A Nanobody on the Acidic Loops of Bacterial Phosphoheptose Isomerase

A tryptophan in a loop is the most distinctive feature of this site. It offers a broad aromatic face and a polar ring nitrogen, and it sits among acidic side chains, small residues and a few greasy ones. The target is phosphoheptose isomerase from bacteria, and the chain shown may be only one domain of it. The binder is a nanobody, a single antibody domain that reaches its target mainly through three loops, CDR1, CDR2 and CDR3.

Target sequence: MKIFVDIDDTICTTNGDLDYSKAKPIKRNIKHINKLFDMGHKITFWSARGSETGIDWEDITKKQFKVWGVKYHKLILGEKPVFDLLIDDRAVNVRDLNQELVSSLNKK

Starting nanobody: QVQLQESGGGLVQAGGSLRLSCAASGNISSFRRSGWYRQAPGKEREFVAAIRSSGGTYYADSVKGRFTISRDNAKNTVYLQMNSLKPEDTAVYYCASGDGAYWGQGTQVTVSS

Computed backbone of the complex, before any changes:
């Protein structure tokens, strides 16, 4: 599948800090995304980092992904609209990112 | 461009209260997050509190239960209510917004024992 994944409050958190260089990994969620990658899904990270300010967070984000061991095909920053809520028929809340979901997404 | 101006700092005895204000030239509610940082002499600047465009709030562990961040969109102003102040809260307090693109000049808070 082609799977788009958010970054902040999905695979890491700053716990409110505005500086994305302060983000700490959410290891259990990274493990689930890496499993989806290993199953053959195409993983694109799609984030609003820098969308409002024009700050280029790409180098910091790639460094963080290397240190955290995140597997991915594409990284898209600065183009995602800023929103408070997404209503979509093809969305999963990060609360439901668990082993059961990962197992249900077997490559067919 | 957004410009930020802090006010409300001063000298206060331990256990006292202060309210800091951050006035913005522009619509501060158009940014995902705005927040407060502080820097004591010889220390790195540290996160204190943040508020999201949706109203969600965040606090450093050292200030939880004592500090409250709020926003008045009509006044383009973010507030930090600081209660039960301790000498350890002594610092220059900075307002920030826009992923750290915009900073105020700071306001001094001094808490005497």
């Amino acid at each position: 599948m082609k799977i788009f994944v958010d970054i902040d409050d999905t695979i890491c958190t700053t716990n409110g800090d505005l500086d994305y260089s302060k983000a700490k990994p959410i290891k259990r969620n990274i493990k689930h995304i890496n499993k989806l990658f290993d199953m053959g899904h195409k993983i694109t990270f799609w984030s609003a980092r820098g969308s409002e300010t024009g700050i280029d967070w790409e180098d910091i984000t790639k460094k963080q992904f290397k240190v955290w061991g995140v597997k991915y095909h594409k990284l898209i920053l600065g183009e995602k609209p800023v929103f408070d809520l997404l209503i979509d028929d093809r969305a999963v809340n990060v609360r439901d990112l668990n082993q059961e979901l990962v197992s249900s997404l077997n490559k067919k | 461009q957004v410009q930020l101006q802090e006010s409300g700092g001063g000298l206060v005895q331990a256990g006292g209260s202060l309210r800091l204000s951050c006035a913005a030239s522009g619509n501060i509610s158009s940014f995902r997050r705005s927040g407060w940082y502080r820097q004591a002499p010889g220390k790195e600047r540290e996160f204190v509190a943040a508020i999201r465009s949706s109203g969600g709030t965040y606090y450093a562990d050292s200030v939880k239960g004592r500090f409250t961040i709020s926003r008045d969109n009509a006044k383009n102003t973010v507030y930090l209510q600081m209660n039960s102040l301790k000498p350890e809260d002594t610092a220059v307090y900075y307002c920030a917004s826009g992923d750290g693109a915009y900073w105020g000049q700071g306001t001094q808070v001094t808490v005497s024992s």

Residues are numbered sequentially along each chain as shown, not by an antibody scheme. The tryptophan is the target's Trp57. Near it lie the target's Tyr20, on a helix, and the loop residues Gly50, Glu52, Thr53 and Ile55. Further along the site come Thr14 to Asp19, then Val82 and Asp84. In the starting design, the nanobody's Asp99 in CDR3 meets Trp57, Tyr20 and Thr53, CDR1 covers Leu18, Glu52 and Val82, and CDR2 covers Asn15, Gly16 and Asp84.

Every structure and every outcome described here is computed, and none has been measured in a laboratory. Each round changes the best design so far, called the baseline, and is compared with it. Where a variant cannot be placed reliably on the target, its new contacts are unknown, and any reasoning rests on the old contacts and general chemistry.

What happens when a serine in CDR2 becomes the larger, more polar asparagine, S54N?

Predicted affinity increases, and the substitution is carried into the new baseline. Ser54 rests against the target's Asp84, and Asn54 does the same, so the listed contacts do not change in kind. Asparagine's extra size and its uncharged amide may suit an acidic neighbor a little better, but this is only an inference.

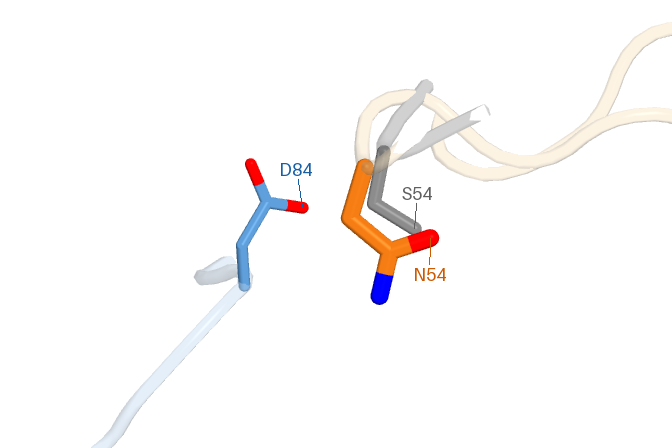
Close-up of S54N beside the target's Asp84, with the old side chain in gray, the new one in orange and the target residue in blue. Dashes in these pictures mark polar contacts in a single prediction; the discussion ignores those that don't recur across predictions.

Asp99 is the CDR3 residue that meets Trp57. How does the design respond to a small, neutral side chain there, D99S?

The substitution is predicted to be highly damaging, and the baseline stays as it was. Asp99 hydrogen-bonds to the target's Thr53 and Trp57 and to the backbone of Gly50, and it also lies against Tyr20. With Ser99 the model no longer settles on a trustworthy arrangement. Serine is shorter and has no charge, so it probably cannot hold the same set of partners. As the only change in this round, it carries the whole effect.

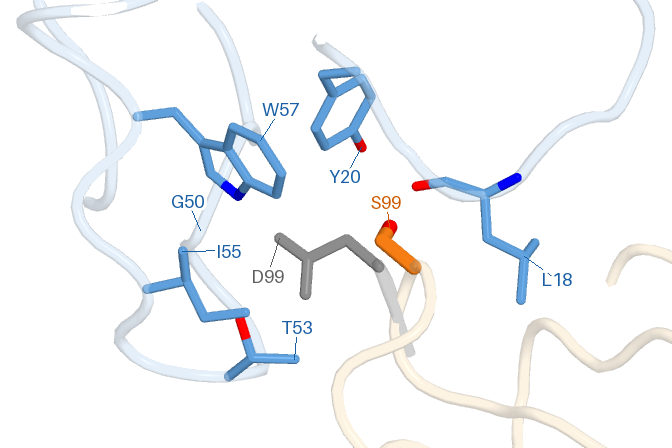
Close-up of D99S, laid onto the earlier design's pose, with the target's Leu18, Tyr20, Gly50, Thr53, Ile55 and Trp57.

What if three positions are trimmed together, two in CDR2 and one in CDR3, as S53G/N54S/D99G?

The modelled interaction gets far weaker, and the baseline is kept. Before the change, Ser53 hydrogen-bonds to the target's Asp84, Asn54 touches the same residue, and Asp99 has its cluster around Trp57. The variant gives no dependable pose. Glycine has no side chain to offer, so the loss of Asp99's contacts is a likely contributor, in line with the serine result. The round cannot show how much each change matters.

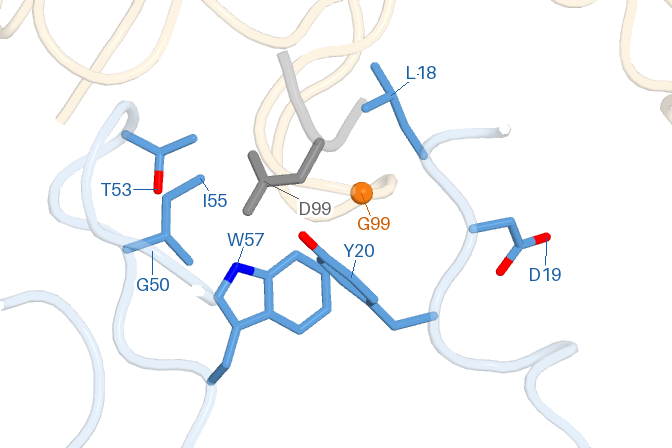
Close-up of D99G with the target's Leu18, Asp19, Tyr20, Gly50, Thr53, Ile55 and Trp57.

Now consider one CDR1 position and two in CDR3: S34Y/A96L/A101S. Does the loop surface accept them?

By the score this variant is far inferior, so the baseline does not move. Ser34 and Ala96 have only slight contact with the target's Leu18, while Ala101 sits against Thr53 and Ile55. The changed nanobody is not placed with any certainty. Tyrosine and leucine are much bulkier than the residues they replace, and crowding is a reasonable suspicion, though the three changes are not separated.

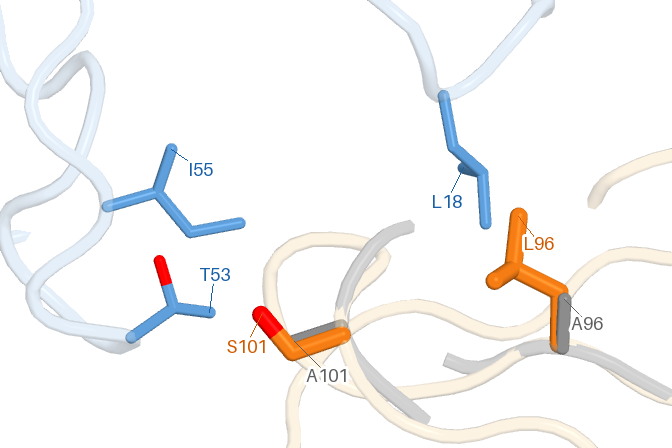
Close-up of A101S and A96L, laid onto the earlier design's pose, with the target's Leu18, Thr53 and Ile55.

Can histidine stand in for the phenylalanine of CDR1, F31H?

It is predicted to be severely damaging, and Phe31 remains in the baseline. Phe31 lies against the target's Glu52, and its backbone hydrogen-bonds to that same residue. With His31 the model loses its confident placement. Histidine is also aromatic, but it is smaller and more polar, so it may fill the space less well. The few listed contacts do not really account for so large a drop.

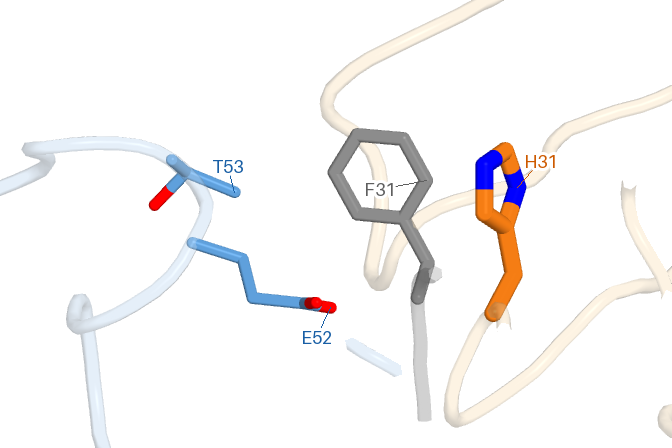
Close-up of F31H with the target's Glu52 and Thr53.

What follows from removing a hydroxyl in CDR2 while enlarging two CDR3 residues, Y58F/A96R/S97V?

Predicted affinity decreases sharply, and the baseline carries on unchanged. Tyr58 covers the target's Asn15 and Gly16, while Ala96 and Ser97 only graze Leu18. No convincing complex is modelled for the variant. Putting a long, charged arginine next to greasy Leu18 is one plausible source of trouble, but the round does not isolate it, and Phe58 cannot be judged on its own.

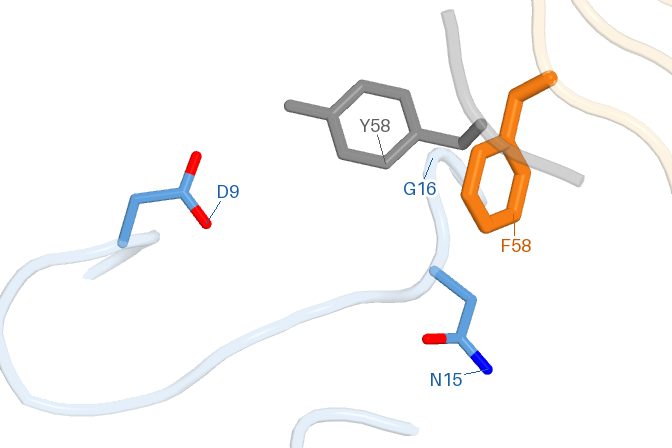
Close-up of Y58F with the target's Asp9, Asn15 and Gly16.

How do two much larger side chains fare, one in CDR1 and one in CDR3, as S34R/G98F?

The pair is predicted to be strongly damaging, and neither substitution is kept. Ser34 makes slight contact with the target's Leu18, and Gly98 with Leu18 and Thr53. After the change the binding arrangement becomes uncertain. Both original residues are small and close to the target, so added bulk may push the surfaces apart. Which of the two does more harm remains open.

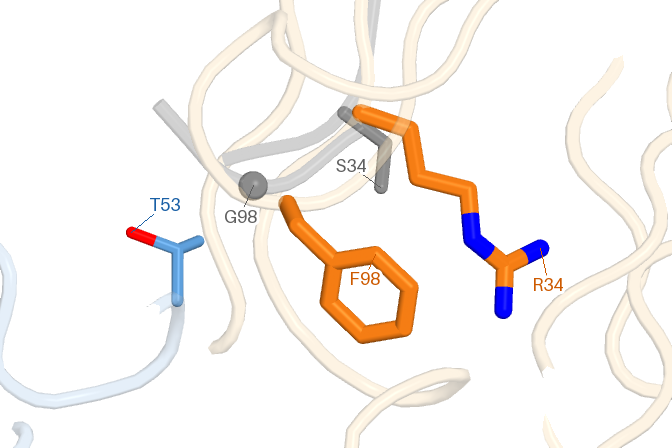
Close-up of G98F and S34R, laid onto the earlier design's pose, with the target's Thr53.

What becomes of the two arginines of CDR1 and the tyrosine of CDR2 under R32K/R33H/Y58S?

The variant is far inferior by the score, and the baseline keeps all three original residues. Arg32 hydrogen-bonds to the target's Glu52 through its backbone and touches Val82. Arg33 bonds to Thr14 and to the backbone of Asp17 and lies on Leu18. Tyr58 covers Asn15 and Gly16. The model offers no reliable pose afterward. Serine is far smaller than tyrosine, so lost cover at position 58 may contribute, but the changes came together.

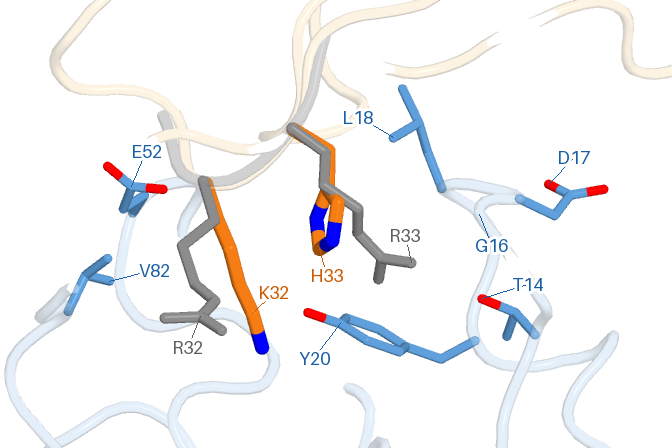
Close-up of R33H and R32K, laid onto the earlier design's pose, with the target's Thr14, Gly16, Asp17, Leu18, Tyr20, Glu52 and Val82.

Swap the roles at those CDR1 positions and return position 54 to serine: what does R32H/R33K/N54S do?

The modelled interaction gets stronger, and all three substitutions enter the baseline. His32 keeps the backbone hydrogen bond to the target's Glu52 and the contact with Val82. Lys33 still lies on Leu18 but gives up Arg33's bonds to Thr14 and the Asp17 backbone. Ser54 stays against Asp84, as Asn54 did. The contacts do not explain the gain, since they show a net loss of hydrogen bonds, and no single change can claim it.

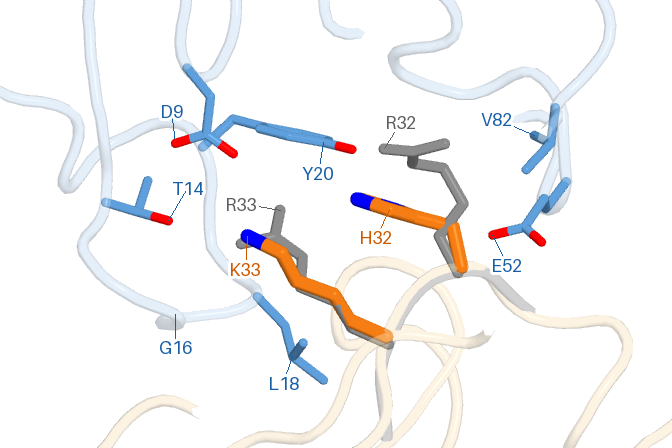
Close-up of R33K and R32H with the target's Asp9, Thr14, Gly16, Leu18, Tyr20, Glu52 and Val82.

Asparagine is almost the same size as aspartate but carries no charge. What does it do at position 99 when its two neighbors change as well, S97P/G98S/D99N?

This combination is predicted to be highly damaging, and the baseline holds. Asp99 hydrogen-bonds to the target's Tyr20, Trp57 and the backbone of Gly50, even though the like charge of Glu52 is close by. With the three changes the pose cannot be trusted. Loss of the negative charge may matter, but proline also stiffens the loop, so the blame cannot be assigned.

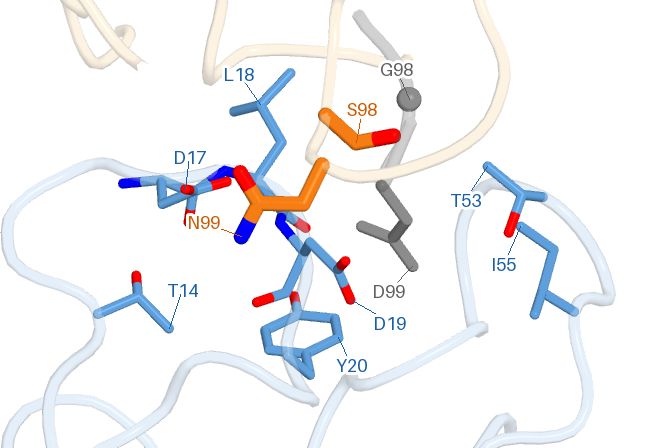
Close-up of D99N and G98S, laid onto the earlier design's pose, with the target's Thr14, Asp17, Leu18, Asp19, Tyr20, Thr53 and Ile55.

Could a positive charge in CDR3 make use of the target's Glu52? The test is A96Q/A101K.

Predicted affinity falls steeply, and the baseline is retained. Lys101 does form a salt bridge with the target's Glu52, and Gln96 gains fuller contact with Leu18. In exchange, Lys101 leaves Thr53, and Asp99 loses its contact and hydrogen bond with Trp57 and its bond to the Gly50 backbone. A likely reading is that the new charge pair does not repay the disturbance around Asp99.

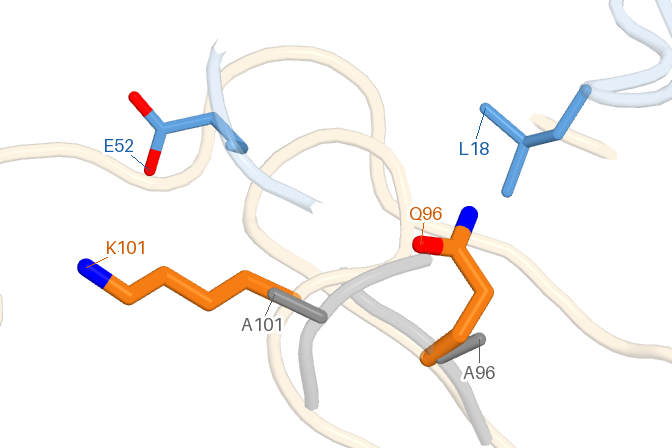
Close-up of A101K and A96Q, with the old binder laid onto the new pose, and the target's Leu18 and Glu52.

What if CDR2 receives a larger aromatic and CDR3 one extra methyl group, Y58W/G100A?

The pair is predicted to be advantageous, and both substitutions join the baseline. Trp58 covers the target's Asn15 and Gly16, as Tyr58 did. Ala100 makes firm contact with Leu18 and Asp19, where Gly100 had only a slight touch on Leu18. Elsewhere, His32 gains a hydrogen bond to Glu52. More nonpolar surface at both positions probably helps, although the round does not divide the credit.

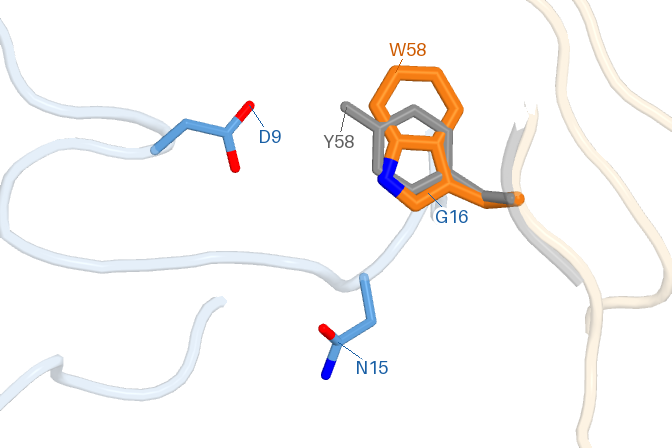
Close-up of Y58W with the target's Asp9, Asn15 and Gly16.

How does tyrosine compare with histidine at position 32, when Gly98 also becomes threonine, H32Y/G98T?

The variant is inferior by the score, though not drastically, and the baseline stands. His32 hydrogen-bonds to the target's Glu52 through both backbone and side chain and also touches Val82; Tyr32 keeps only Val82. Thr98 gains contact with Thr53, and Ser30 and Ser54 pick up hydrogen bonds to the Glu52 backbone and to Asp84. Phe31 drops its contact with Glu52. The weakened hold on Glu52 may outweigh the gains.

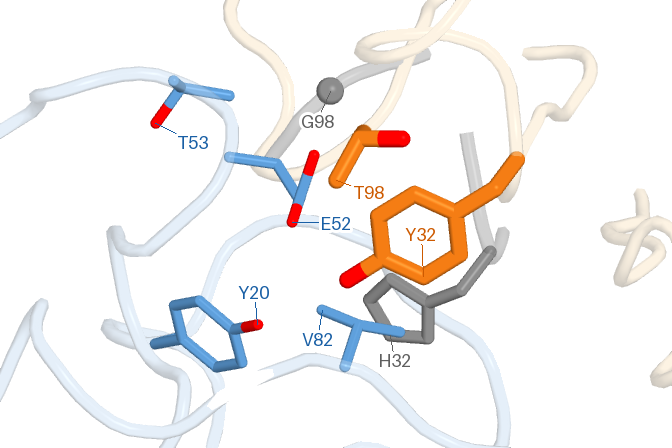
Close-up of H32Y and G98T with the target's Tyr20, Glu52, Thr53 and Val82.

And arginine at the same position, tested alone as H32R?

Predicted affinity decreases, so His32 stays in the baseline. Arg32 forms a salt bridge with the target's Glu52 and still touches Glu52 and Val82, but the two hydrogen bonds made by His32, one from its backbone, are gone. The full positive charge apparently does not make up for them. Because nothing else changes, this round shows a modelled preference for histidine over arginine in this setting.

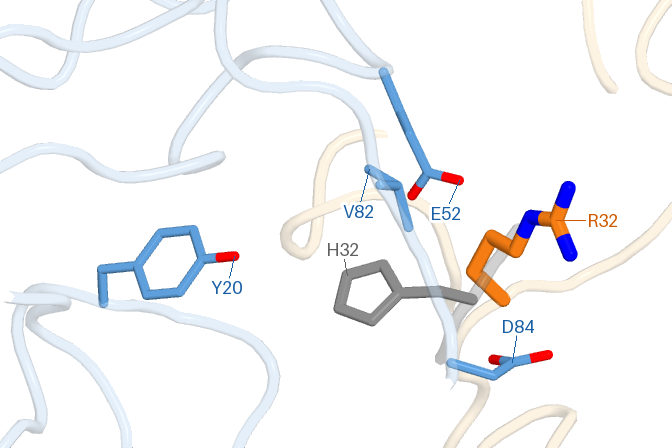
Close-up of H32R with the target's Tyr20, Glu52, Val82 and Asp84.

What do altered charges bring in CDR2 and CDR3, as R52K/S53E/D99K?

They are predicted to be severely damaging, and the baseline is unchanged. Arg52 has no steady contact with the target, Ser53 hydrogen-bonds to Asp84, and Asp99 holds Tyr20, Thr53, Trp57 and the Gly50 backbone. The variant has no credible pose. Lys99 reverses the charge of a well-connected residue, while Glu53 would bring a negative charge near Asp84; either could hurt, and the round cannot tell them apart.

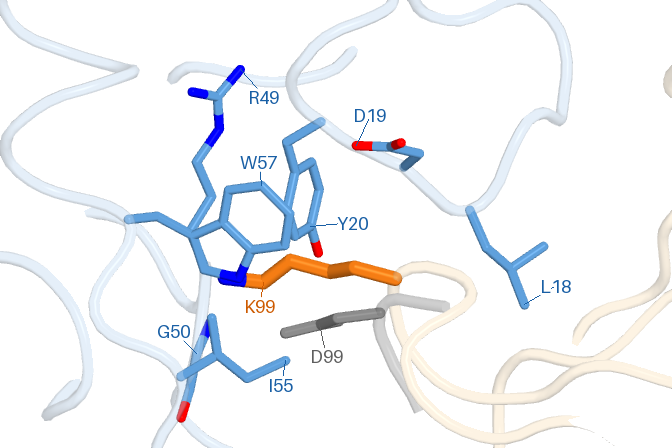
Close-up of D99K, laid onto the earlier design's pose, with the target's Leu18, Asp19, Tyr20, Arg49, Gly50, Ile55 and Trp57.

Are gentler changes in CDR2 and CDR3 accepted, S54D/S97N/G98S?

They are tolerated: the score is about level with the baseline, which is therefore left as it is. Asp54 still touches the target's Asp84, despite the like charges. Asn97 and Ser98 make only light contact, as their predecessors did. Phe31 and His32 lose contact with Glu52, and His32 loses its side-chain hydrogen bond there. The contacts do not show what offsets those losses.

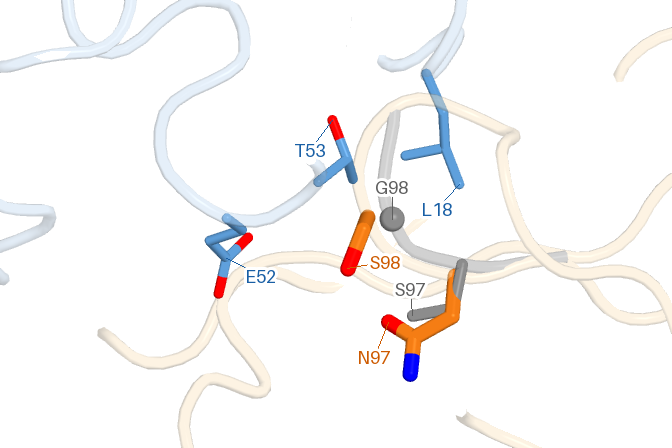
Close-up of G98S and S97N with the target's Leu18, Glu52 and Thr53.

What happens when Lys33 reverses its charge while two CDR3 residues change size, K33E/A96G/G98I?

The modelled interaction becomes far weaker, and the baseline is not replaced. Lys33 lies on the target's Gly16 and Leu18, while Ala96 and Gly98 make light contacts. The variant cannot be positioned with confidence. Glu33 would put a negative charge near the target's Asp17 and Asp19, so repulsion is a fair inference, but bulky Ile98 may share the blame.

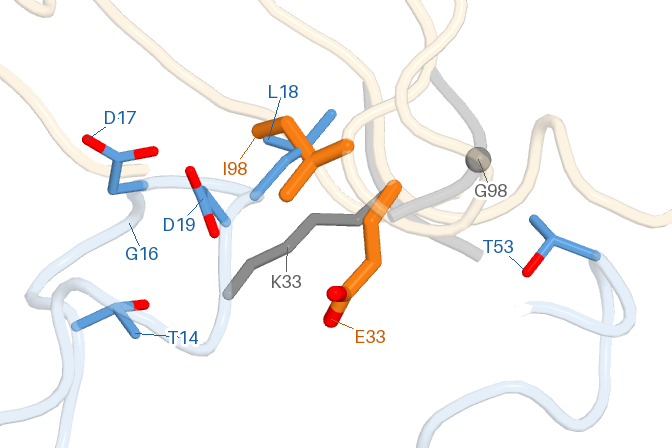
Close-up of K33E and G98I, laid onto the earlier design's pose, with the target's Thr14, Gly16, Asp17, Leu18, Asp19 and Thr53.

The overall best is therefore the design that gained Y58W/G100A. It differs from the start by R32H/R33K/Y58W/G100A, with position 54 back to serine, and it is predicted to be far better than the starting nanobody.

Best nanobody: QVQLQESGGGLVQAGGSLRLSCAASGNISSFHKSGWYRQAPGKEREFVAAIRSSGGTWYADSVKGRFTISRDNAKNTVYLQMNSLKPEDTAVYYCASGDAAYWGQGTQVTVSS

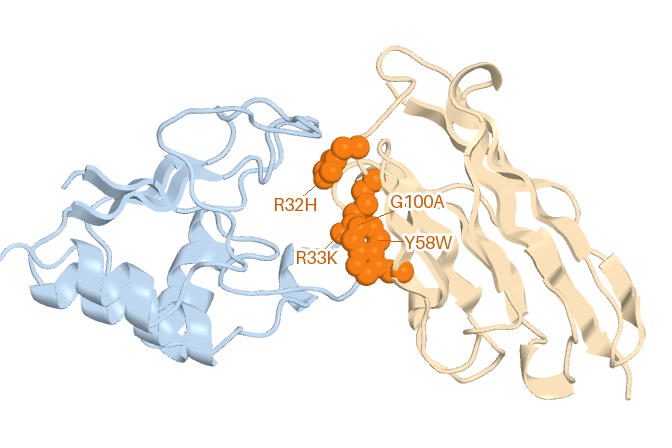
The whole complex, target in pale blue and binder in pale orange, with the side chains that differ from the start shown as orange spheres.

Taken together, the predictions favor a binder that keeps an aspartate at position 99, facing the target's Trp57, Tyr20, Thr53 and the backbone of Gly50. Serine alone is strongly damaging there, and glycine, asparagine and lysine all appear in failed combinations. Phe31 also looks important, since histidine alone fails, although its contacts do not fully say why.

At position 32 the predictions favor histidine, which can hydrogen-bond to the target's Glu52. Arginine alone is worse, and tyrosine is worse in company with another change. At position 33 a positively charged side chain lying on Leu18 suits this acidic stretch, while histidine and glutamate appear only in failed combinations. A large aromatic at position 58 covers Asn15 and Gly16; tryptophan belongs to the best design, but its own share of the gain is unknown. Ala100 adds contact with Leu18 and Asp19, with the same doubt.

Position 54 is permissive: serine, asparagine and aspartate all appear in designs that score well. Ser53, with its hydrogen bond to Asp84, is best kept, since both of its replacements came in failed combinations. Tyr37, Phe47 and Ala50 touch Asp17, Leu18 or Gly16 throughout but were never varied, so their importance is untested.

What the predictions advise against is bulk where CDR3 runs close to the target. At position 98, serine is tolerated in company, whereas threonine, phenylalanine and isoleucine all occur in poorer variants. Every replacement of Ala96 or Ala101 tried also sits in a failed combination. Nor is a new salt bridge to Glu52 a gain in itself: both variants that form one score worse, and in one of them Asp99 loses its hold on Trp57.